How does a small protein cover a surface where greasy side chains lie among exposed backbone groups and charges of both signs? It has to bury the nonpolar parts while offering partners to the polar groups it takes away from water. That is the problem at this site, made largely of loops, on a DUF2190 family protein from Xanthobacteraceae. All structures and binding outcomes here are computed predictions, with nothing measured in an assay.

Here is the target: MTLIGKARLKGFGRLLGAALATVLGTDAALALMPPYVYESARNNAASVLVIAVEKVTPPKREFGNCAVEGTVRTVERGTAYKVGENVTIDVPCATPDALPPIGGTIYQNVPDLKASKFGRAYLDANGKIVLSQYELLAAAP

And here is our starting design, a helical minibinder of 90 residues: SPALRRLVEEFERLEAKYEQVKDNIPPNHEFLYEDLRNAVNLLQGRGAKGEPLENPPDWSPEQRLEMIQWLQAEIAALSVEFDKLIAAMQ

Folding the sequences together gives this model.
Amino acid sequence: MTLIGKARLKGFGRLLGAALATVLGTDAALALMPPYVYESARNNAASVLVIAVEKVTPPKREFGNCAVEGTVRTVERGTAYKVGENVTIDVPCATPDALPPIGGTIYQNVPDLKASKFGRAYLDANGKIVLSQYELLAAAP
Amino acid sequence: SPALRRLVEEFERLEAKYEQVKDNIPPNHEFLYEDLRNAVNLLQGRGAKGEPLENPPDWSPEQRLEMIQWLQAEIAALSVEFDKLIAAMQ
């Protein structure tokens, strides 16, 4: 009974996601935006920060908002932040088995995000990640 | 362009629904809404606060049309989700 109940809830969400994908793509096309849109978003971000990642707090659900806490290692663009400043950046994330709704949001893999030592965050003027643009870095650039 | 004008009108209707649900919206729908808003702003040469960009995207007419069509589909899909949330609040 308990496994059936969980399966029904996840099955309902999967059915909704499958229907959305069918409407958006007739030839199994990806629902992501064209690459040049994300590139333009990165180029127009008000701030670009390299962060030394200290803590990642995932959402209680299988996908949502990971709170990435860290220290600004490098300011690549903008004047709103300083090297050494403590920041918390909300990064869309999902567990490996998650089925978030199909759309333009890029979800970082929760284990990869938690294991990362550095990240590059592209922030708009409100301090939010623009078009889910966040890059996992193996080393400080 | 008439296609961009239609897209903006469709997004404005979605925005009106967002204002009704924003205190009860799941994080993934919040992320998607913000991404759609930013993409519509970029098509208009605008940043996150609606301000004109100094160096707006230099997209071809074909790229702009492709993006407009993609956004129309996503806005319609999210509008349905917002309608469900609005109905559940009543």
């Amino acid at each position: 009974m308990t496994l059936i109940g969980k399966a029904r809830l996840k099955g309902f969400g999967r059915l909704l996601g499958a229907a959305l994908a069918t409407v958006l793509g007739t030839d199994a096309a990806l629902a992501l935006m064209p690459p040049y849109v994300y590139e333009s978003a990165r180029n127009n971000a008000a701030s670009v920060l390299v962060i030394a990642v200290e803590k990642v707090t995932p959402p209680k659900r299988e996908f949502g908002n990971c709170a990435v806490e860290g220290t600004v290692r490098t300011v690549e663009r903008g004047t709103a932040y300083k090297v050494g400043e403590n920041v918390t950046i909300d990064v869309p994330c999902a567990t490996p088995d998650a089925l978030p709704p199909i759309g333009g949001t890029i979800y970082q893999n929760v284990p990869d995000l938690k294991a990362s030592k550095f990240g590059r965050a592209y922030l708009d003027a409100n301090g939010k990640i623009v078009l889910s643009q966040y890059e996992l870095l193996a080393a400080a650039p | 362009s008439p296609a961009l004008r239609r897209l903006v009108e469709e997004f404005e209707r979605l925005e009106a629904k967002y204002e009704q649900v924003k205190d009860n919206i799941p994080p993934n729908h919040e992320f998607l809404y913000e991404d759609l808003r930013n993409a519509v702003n970029l098509l208009q040469g605008r940043g996150a606060k609606g301000e004109p960009l100094e160096n707006p995207p230099d997209w071809s007419p074909e790229q702009r049309l492709e993006m407009i069509q993609w956004l129309q589909a996503e806005i319609a899909a999210l509008s349905v989700e917002f309608d469900k949330l609005i109905a559940a609040m009543q």

Each round makes a change to the binder and compares the result with the reference, the best design so far.

We begin with glutamine in place of Phe31, on the binder's second helix, and computed binding holds about level. The phenylalanine rests against the target's Asn65 and Pro92, while glutamine meets Pro92 and Thr105. The binder's Asp35 loses a hydrogen bond and its Trp70 some packing, apparently at little cost. An aromatic ring seems optional here.

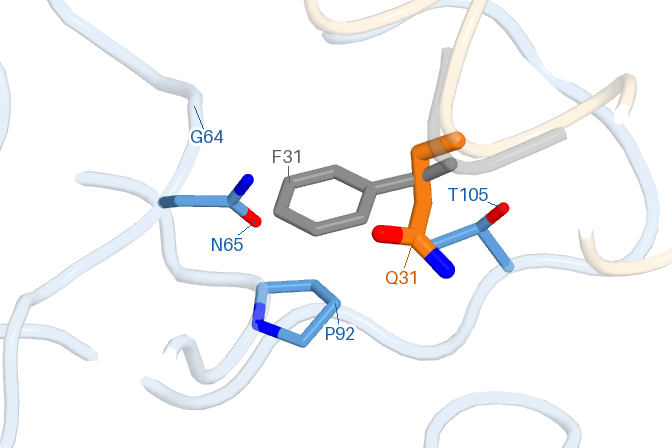
Glutamine in place of Phe31 near target Asn65, Pro92 and Thr105, with the old side chain gray, the new one orange and the target's residues blue. Only one of the repeated predictions is pictured each time, with dashes for its possible hydrogen bonds; the text counts only contacts that most of the models share.

Next comes glutamate in place of Asn28, on the same helix, for a large predicted gain. Asparagine lies against the target's Phe63, Pro101 and Tyr107. Glutamate gives up Tyr107 but forms a salt bridge with the target's Arg61. Its methylene groups probably supply the packing while its carboxylate reaches the positive charge. This design becomes the reference.

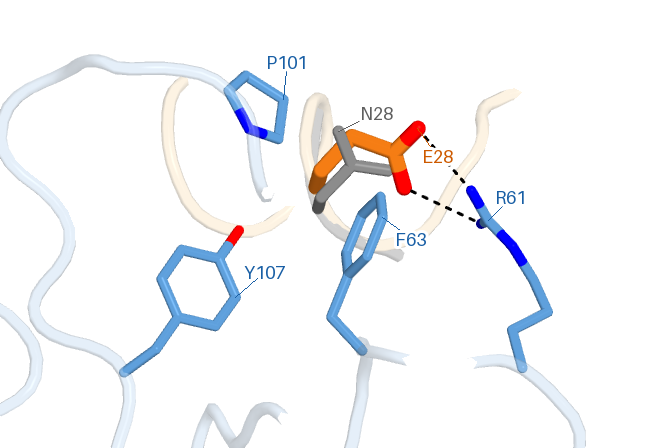
Glutamate in place of Asn28, with target Arg61, Phe63, Pro101 and Tyr107.

With aspartate in place of Glu28, computed binding goes down sharply. Contact with the target's Phe63 and Pro101 survives, but the bridge to Arg61 disappears. Aspartate carries the same charge on a chain one carbon shorter, which suggests that placement of the charge matters. We keep glutamate.

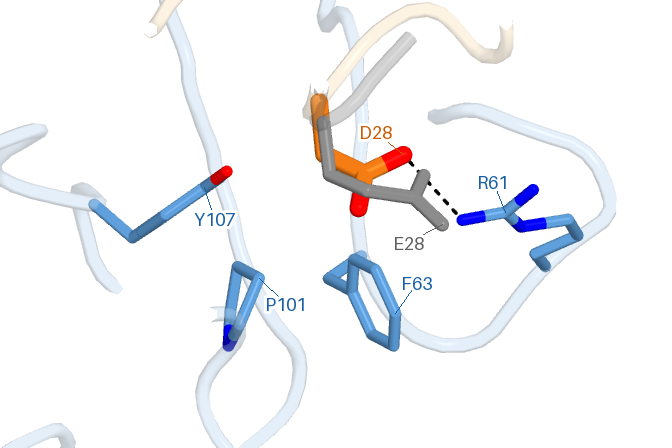
Aspartate in place of Glu28, with target Arg61, Phe63 and Pro101.

In the binder's loop, phenylalanine in place of Glu51 brings a large predicted loss. The glutamate only grazes the target's Ala125, and the ring finds no lasting partner. Elsewhere, binder Glu34 loses its salt bridge to target Lys128, and binder Asn38 leaves target Val130, so the cost may be indirect.

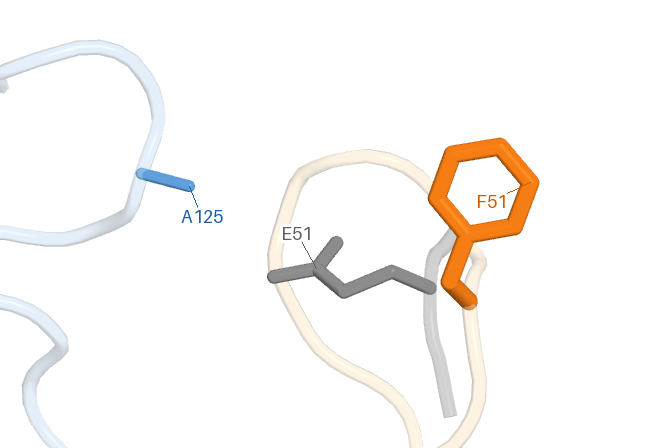
Phenylalanine in place of Glu51, with target Ala125.

On the third helix, glutamine in place of Glu74 is expected to hurt a great deal. Glutamate brushes the target's Gly103, and glutamine makes only glancing contact with Leu30, Ile102 and Gly103. The change removes a charge, but these contacts do not explain the result.

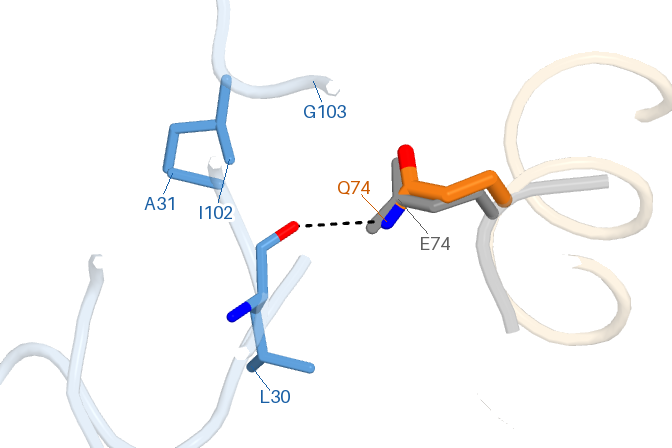
Glutamine in place of Glu74, with target Leu30, Ile102 and Gly103.

Back in the loop, leucine in place of Trp59 makes the design far less likely to bind, by the model. Tryptophan covers Tyr36, Val37 and Ser40 on a target helix and forms a hydrogen bond with that serine. Leucine retains only Tyr36, and binder Met67 slips off target Met33. A smaller side chain with no polar group probably cannot do the indole's work.

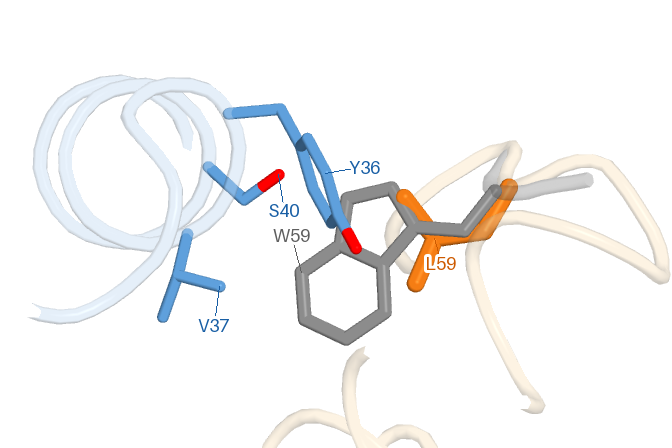
Leucine in place of Trp59, with target Tyr36, Val37 and Ser40.

Now put tyrosine in place of Trp70, on the third helix, and the modelled interface improves. In the reference, tryptophan forms a hydrogen bond to the backbone of target Ala31 and sits against the target's Leu32, Met33 and Gly104. Tyrosine keeps the Ala31 bond and the packing with Leu32 and Met33, and adds a hydrogen bond to the Gly104 backbone. A hydroxyl can both donate and accept, which may suit these loops well enough to outweigh some packing lost by the binder's Trp59 and Met67. Tyr70 joins Glu28 in the reference.

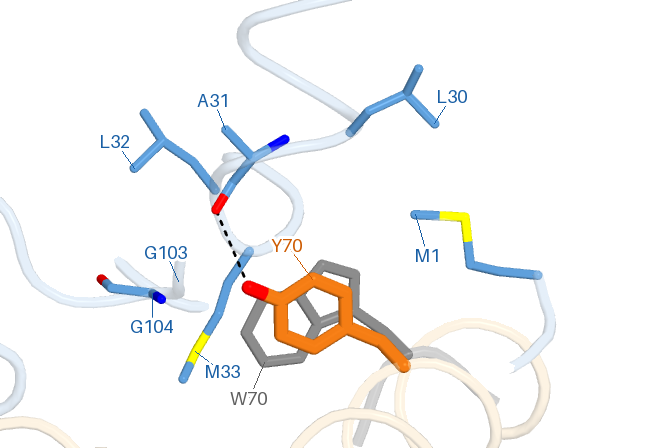
Tyrosine in place of Trp70, with target Ala31, Leu32, Met33 and Gly104.

Tyrosine in place of Gln63, earlier on that helix, gives a predicted loss. Both residues lean on the target's Tyr36 and hydrogen-bond to it through their own backbone. The ring adds no new partner, and the contacts leave the loss unexplained.

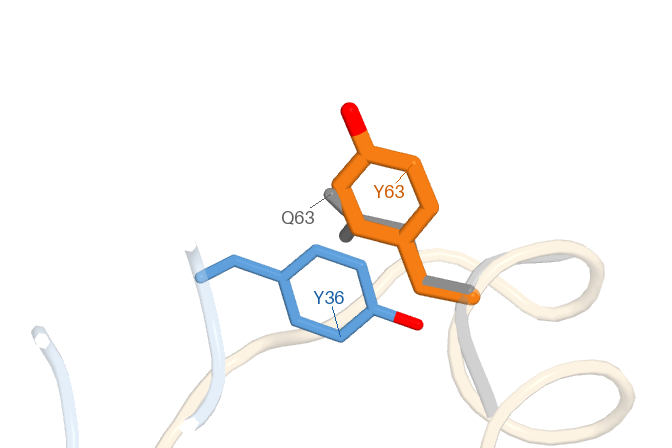
Tyrosine in place of Gln63, with target Tyr36.

With tyrosine in place of Ala48, in the loop, the modelled interface deteriorates badly. Alanine touches the target's Asp124. Tyrosine does too, and it also reaches the target's Val130 and hydrogen-bonds to the backbone of Ala41. However, the binder's Asn38 loses its own contact with Val130. Perhaps the ring crowds its neighbor, at a cost the new contacts cannot repay.

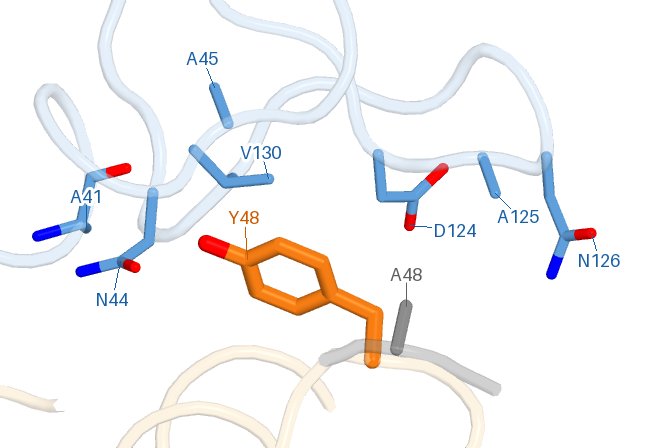
Tyrosine in place of Ala48, with target Ala41, Asp124 and Val130.

The next round puts aspartate in place of Phe31, and computed binding falls steeply. The ring's packing against the target's Gly64, Asn65 and Pro92 gives way to a hydrogen bond with Asn65. Since glutamine is tolerated here, losing the ring is an unlikely explanation by itself. More plausibly, a carboxylate is costly to shield from water without a positive partner.

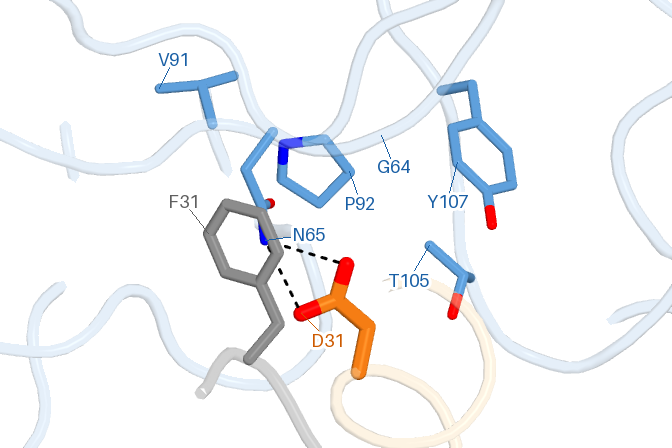
Aspartate in place of Phe31, with target Gly64, Asn65 and Pro92.

One position along the binder, tyrosine in place of Leu32 is expected to hurt considerably. Leucine skims the target's Gly104 and Thr105, whereas tyrosine presses on Ile102 and Gly103. Binder Phe31 picks up target Tyr107, but binder Tyr70 loses its hydrogen bond to Gly104. Extra bulk may disturb the fit against this glycine-rich loop.

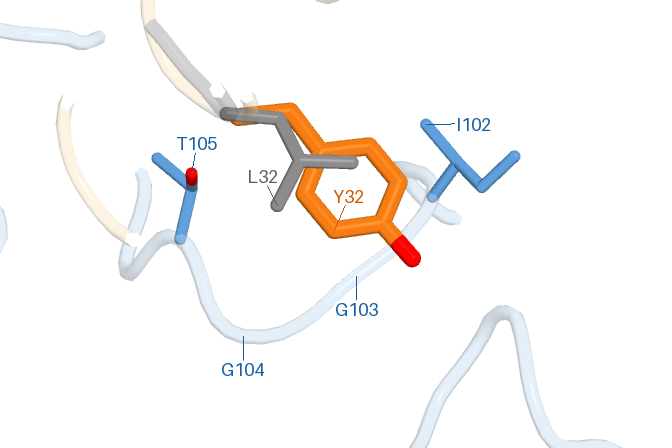
Tyrosine in place of binder Leu32, with target Ile102, Gly103, Gly104 and Thr105.

Further along the second helix, tyrosine in place of Ala39 produces a large predicted loss. Alanine tucks against the target's Met33. Tyrosine reaches Met33, Val37 and Leu131, but the binder now sits differently on the target. The likely reading is that the original arrangement has room for a methyl group and none for a ring.

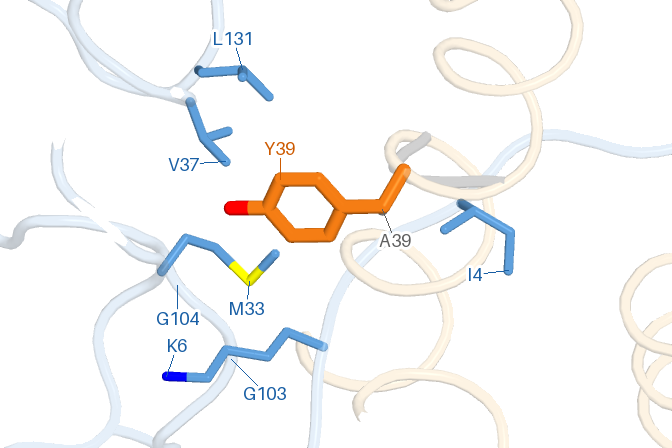
Tyrosine in place of Ala39, with the old binder laid onto the new pose, near target Met33, Val37 and Leu131.

Alanine in place of Leu42, on the same helix, makes the design less likely to bind, by the model. Leucine meets the target's Ala41, while alanine holds no consistent contact. Binder Asn38 also leaves target Leu131, and target Ser40 loses its packing with binder Pro57 and its hydrogen bond to binder Trp59. The leucine seems to help seat this whole region.

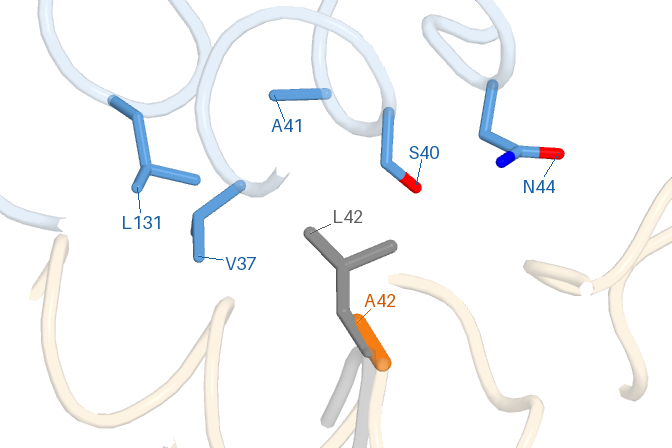
Alanine in place of Leu42, with target Ser40, Ala41 and Leu131.

We return to aspartate in place of Glu28, now with Tyr70 present, and computed binding goes down. This time aspartate keeps the salt bridge to target Arg61 along with the packing on Phe63 and Pro101. A missing bridge therefore cannot explain both aspartate results. The longer glutamate may simply meet the arginine in a more comfortable geometry.

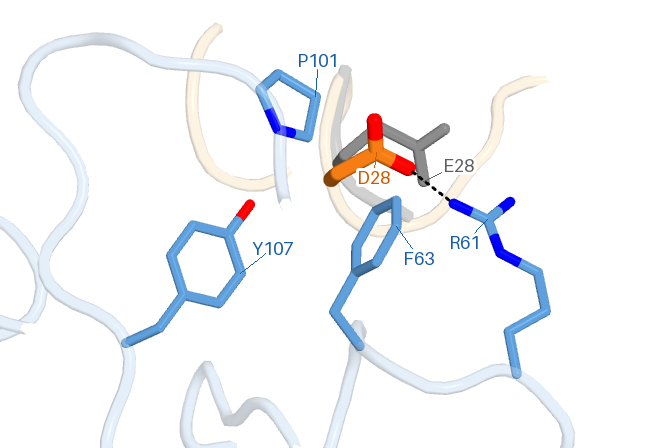
Aspartate in place of Glu28, beside target Arg61, Phe63, Pro101 and Tyr107.

With valine in place of Glu34, also on the second helix, the modelled interface deteriorates. Glutamate forms a salt bridge with the target's Lys128, and valine has no persistent partner. The lost charge pair is the simplest explanation, although valine's branched shape also tends to suit helices poorly.

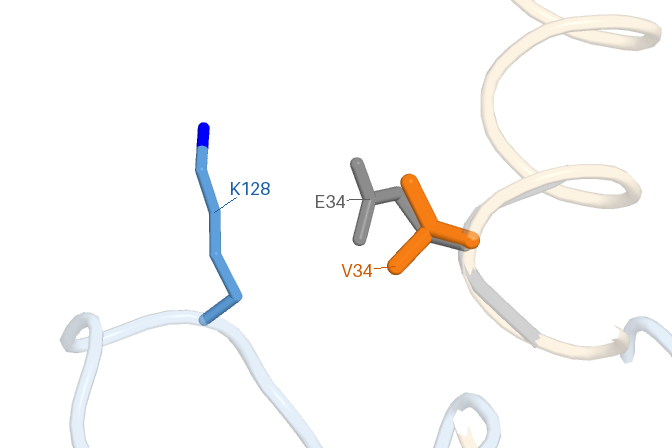
Valine in place of Glu34, with target Lys128.

Lysine in place of Trp59 gives a large predicted loss. Like leucine, it stays against the target's Tyr36 but loses the packing and hydrogen bond at Ser40. Binder Met67 gains some packing, while binder Glu66 loses contact with target Pro34 and its hydrogen bond to Tyr36. Both replacements point to a need for the broad, rigid indole.

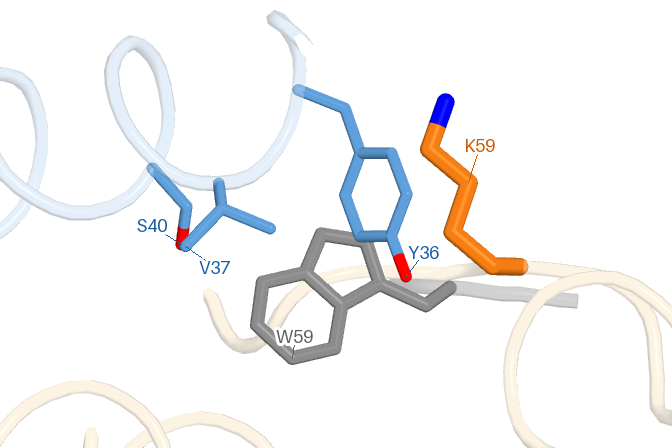
Lysine in place of Trp59, with target Tyr36, Val37 and Ser40.

Asparagine in place of Phe31 leaves computed binding essentially unchanged. Like aspartate, it trades packing on the target's Gly64, Asn65 and Pro92 for a hydrogen bond to Asn65. The two replacements have nearly the same shape, which strengthens the inference that aspartate's charge is the trouble. The reference keeps phenylalanine.

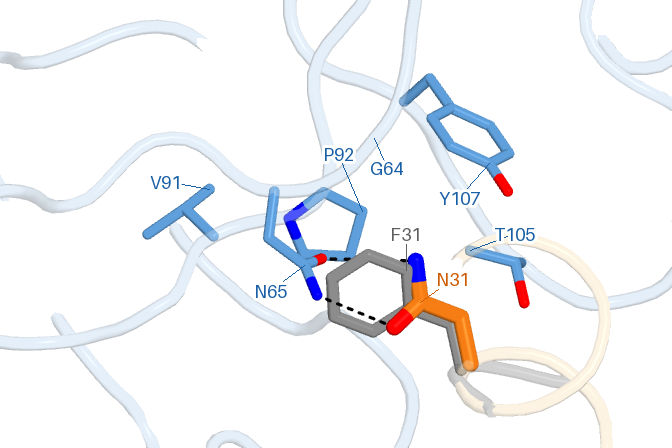
Asparagine in place of Phe31, with target Gly64, Asn65 and Pro92.

Glutamate in place of Asn38, on the second helix, is expected to hurt. Asparagine lies against the target's Val130 and Leu131. Glutamate keeps only Leu131 and brings its negative charge close to the target's Asp124. That repulsion probably outweighs the contacts gained elsewhere, including a hydrogen bond from binder Asp35 to the backbone of target Thr105.

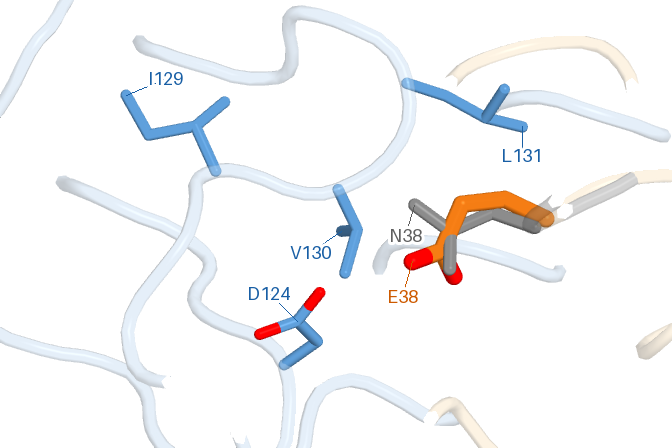
Glutamate in place of Asn38, with target Asp124, Val130 and Leu131.

With leucine in place of Met67, on the third helix, computed binding goes up. Either side chain rests on the target's Val37, and elsewhere binder Pro27 gains contact with target Gly64. Leucine is less flexible and may fill this nonpolar spot at a lower cost in freedom, though the contacts do not settle the reason. The change is carried forward.

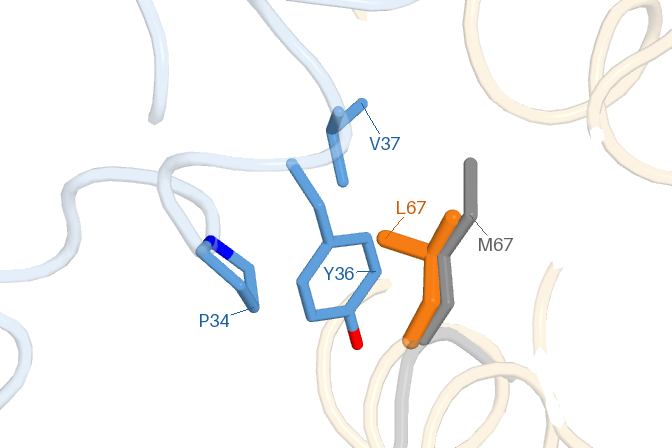
Leucine in place of Met67, with target Pro34, Tyr36 and Val37.

The best design of the series thus has glutamate in place of Asn28, tyrosine in place of Trp70 and leucine in place of Met67. Together they give a large predicted gain over the start, with an interface that is modelled confidently.

Here is its sequence: SPALRRLVEEFERLEAKYEQVKDNIPPEHEFLYEDLRNAVNLLQGRGAKGEPLENPPDWSPEQRLELIQYLQAEIAALSVEFDKLIAAMQ

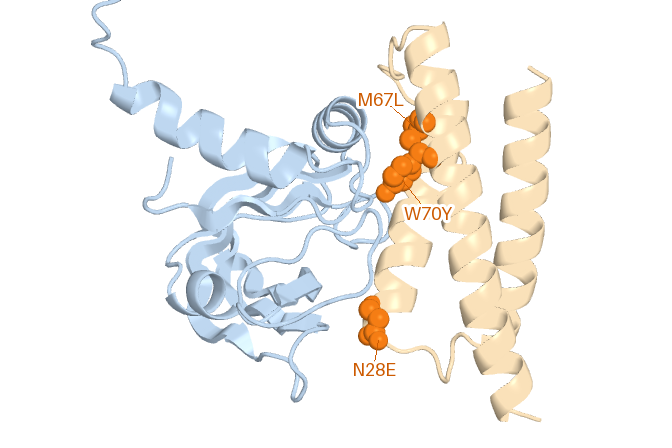
The whole final complex, with the target pale blue, the binder pale orange and the side chains that differ from the start as orange spheres.

So what does this target want from a binder? The predictions favor acids placed where they meet a positive partner: glutamate at binder position 28 for the target's Arg61, and at 34 for its Lys128. Along the target helix from Tyr36 to Ala41, they favor tryptophan at binder position 59 and leucines at 42 and 67. At binder position 70 they prefer tyrosine, whose ring covers nonpolar surface while its hydroxyl can link the backbones of target Ala31 and Gly104. The binder's Asp35 and Glu66 also supply hydrogen bonds, though no round tests them directly.

Binder position 31 accepts phenylalanine or a neutral amide, but the predictions disfavor aspartate there, as they do glutamate at 38 and the shorter acid at 28. They also argue against bulky rings at binder positions 32, 39 and 48, even when those rings add contacts. And they favor keeping the binder's Glu51, Gln63 and Glu74 over the replacements tried, although direct contacts say little about why.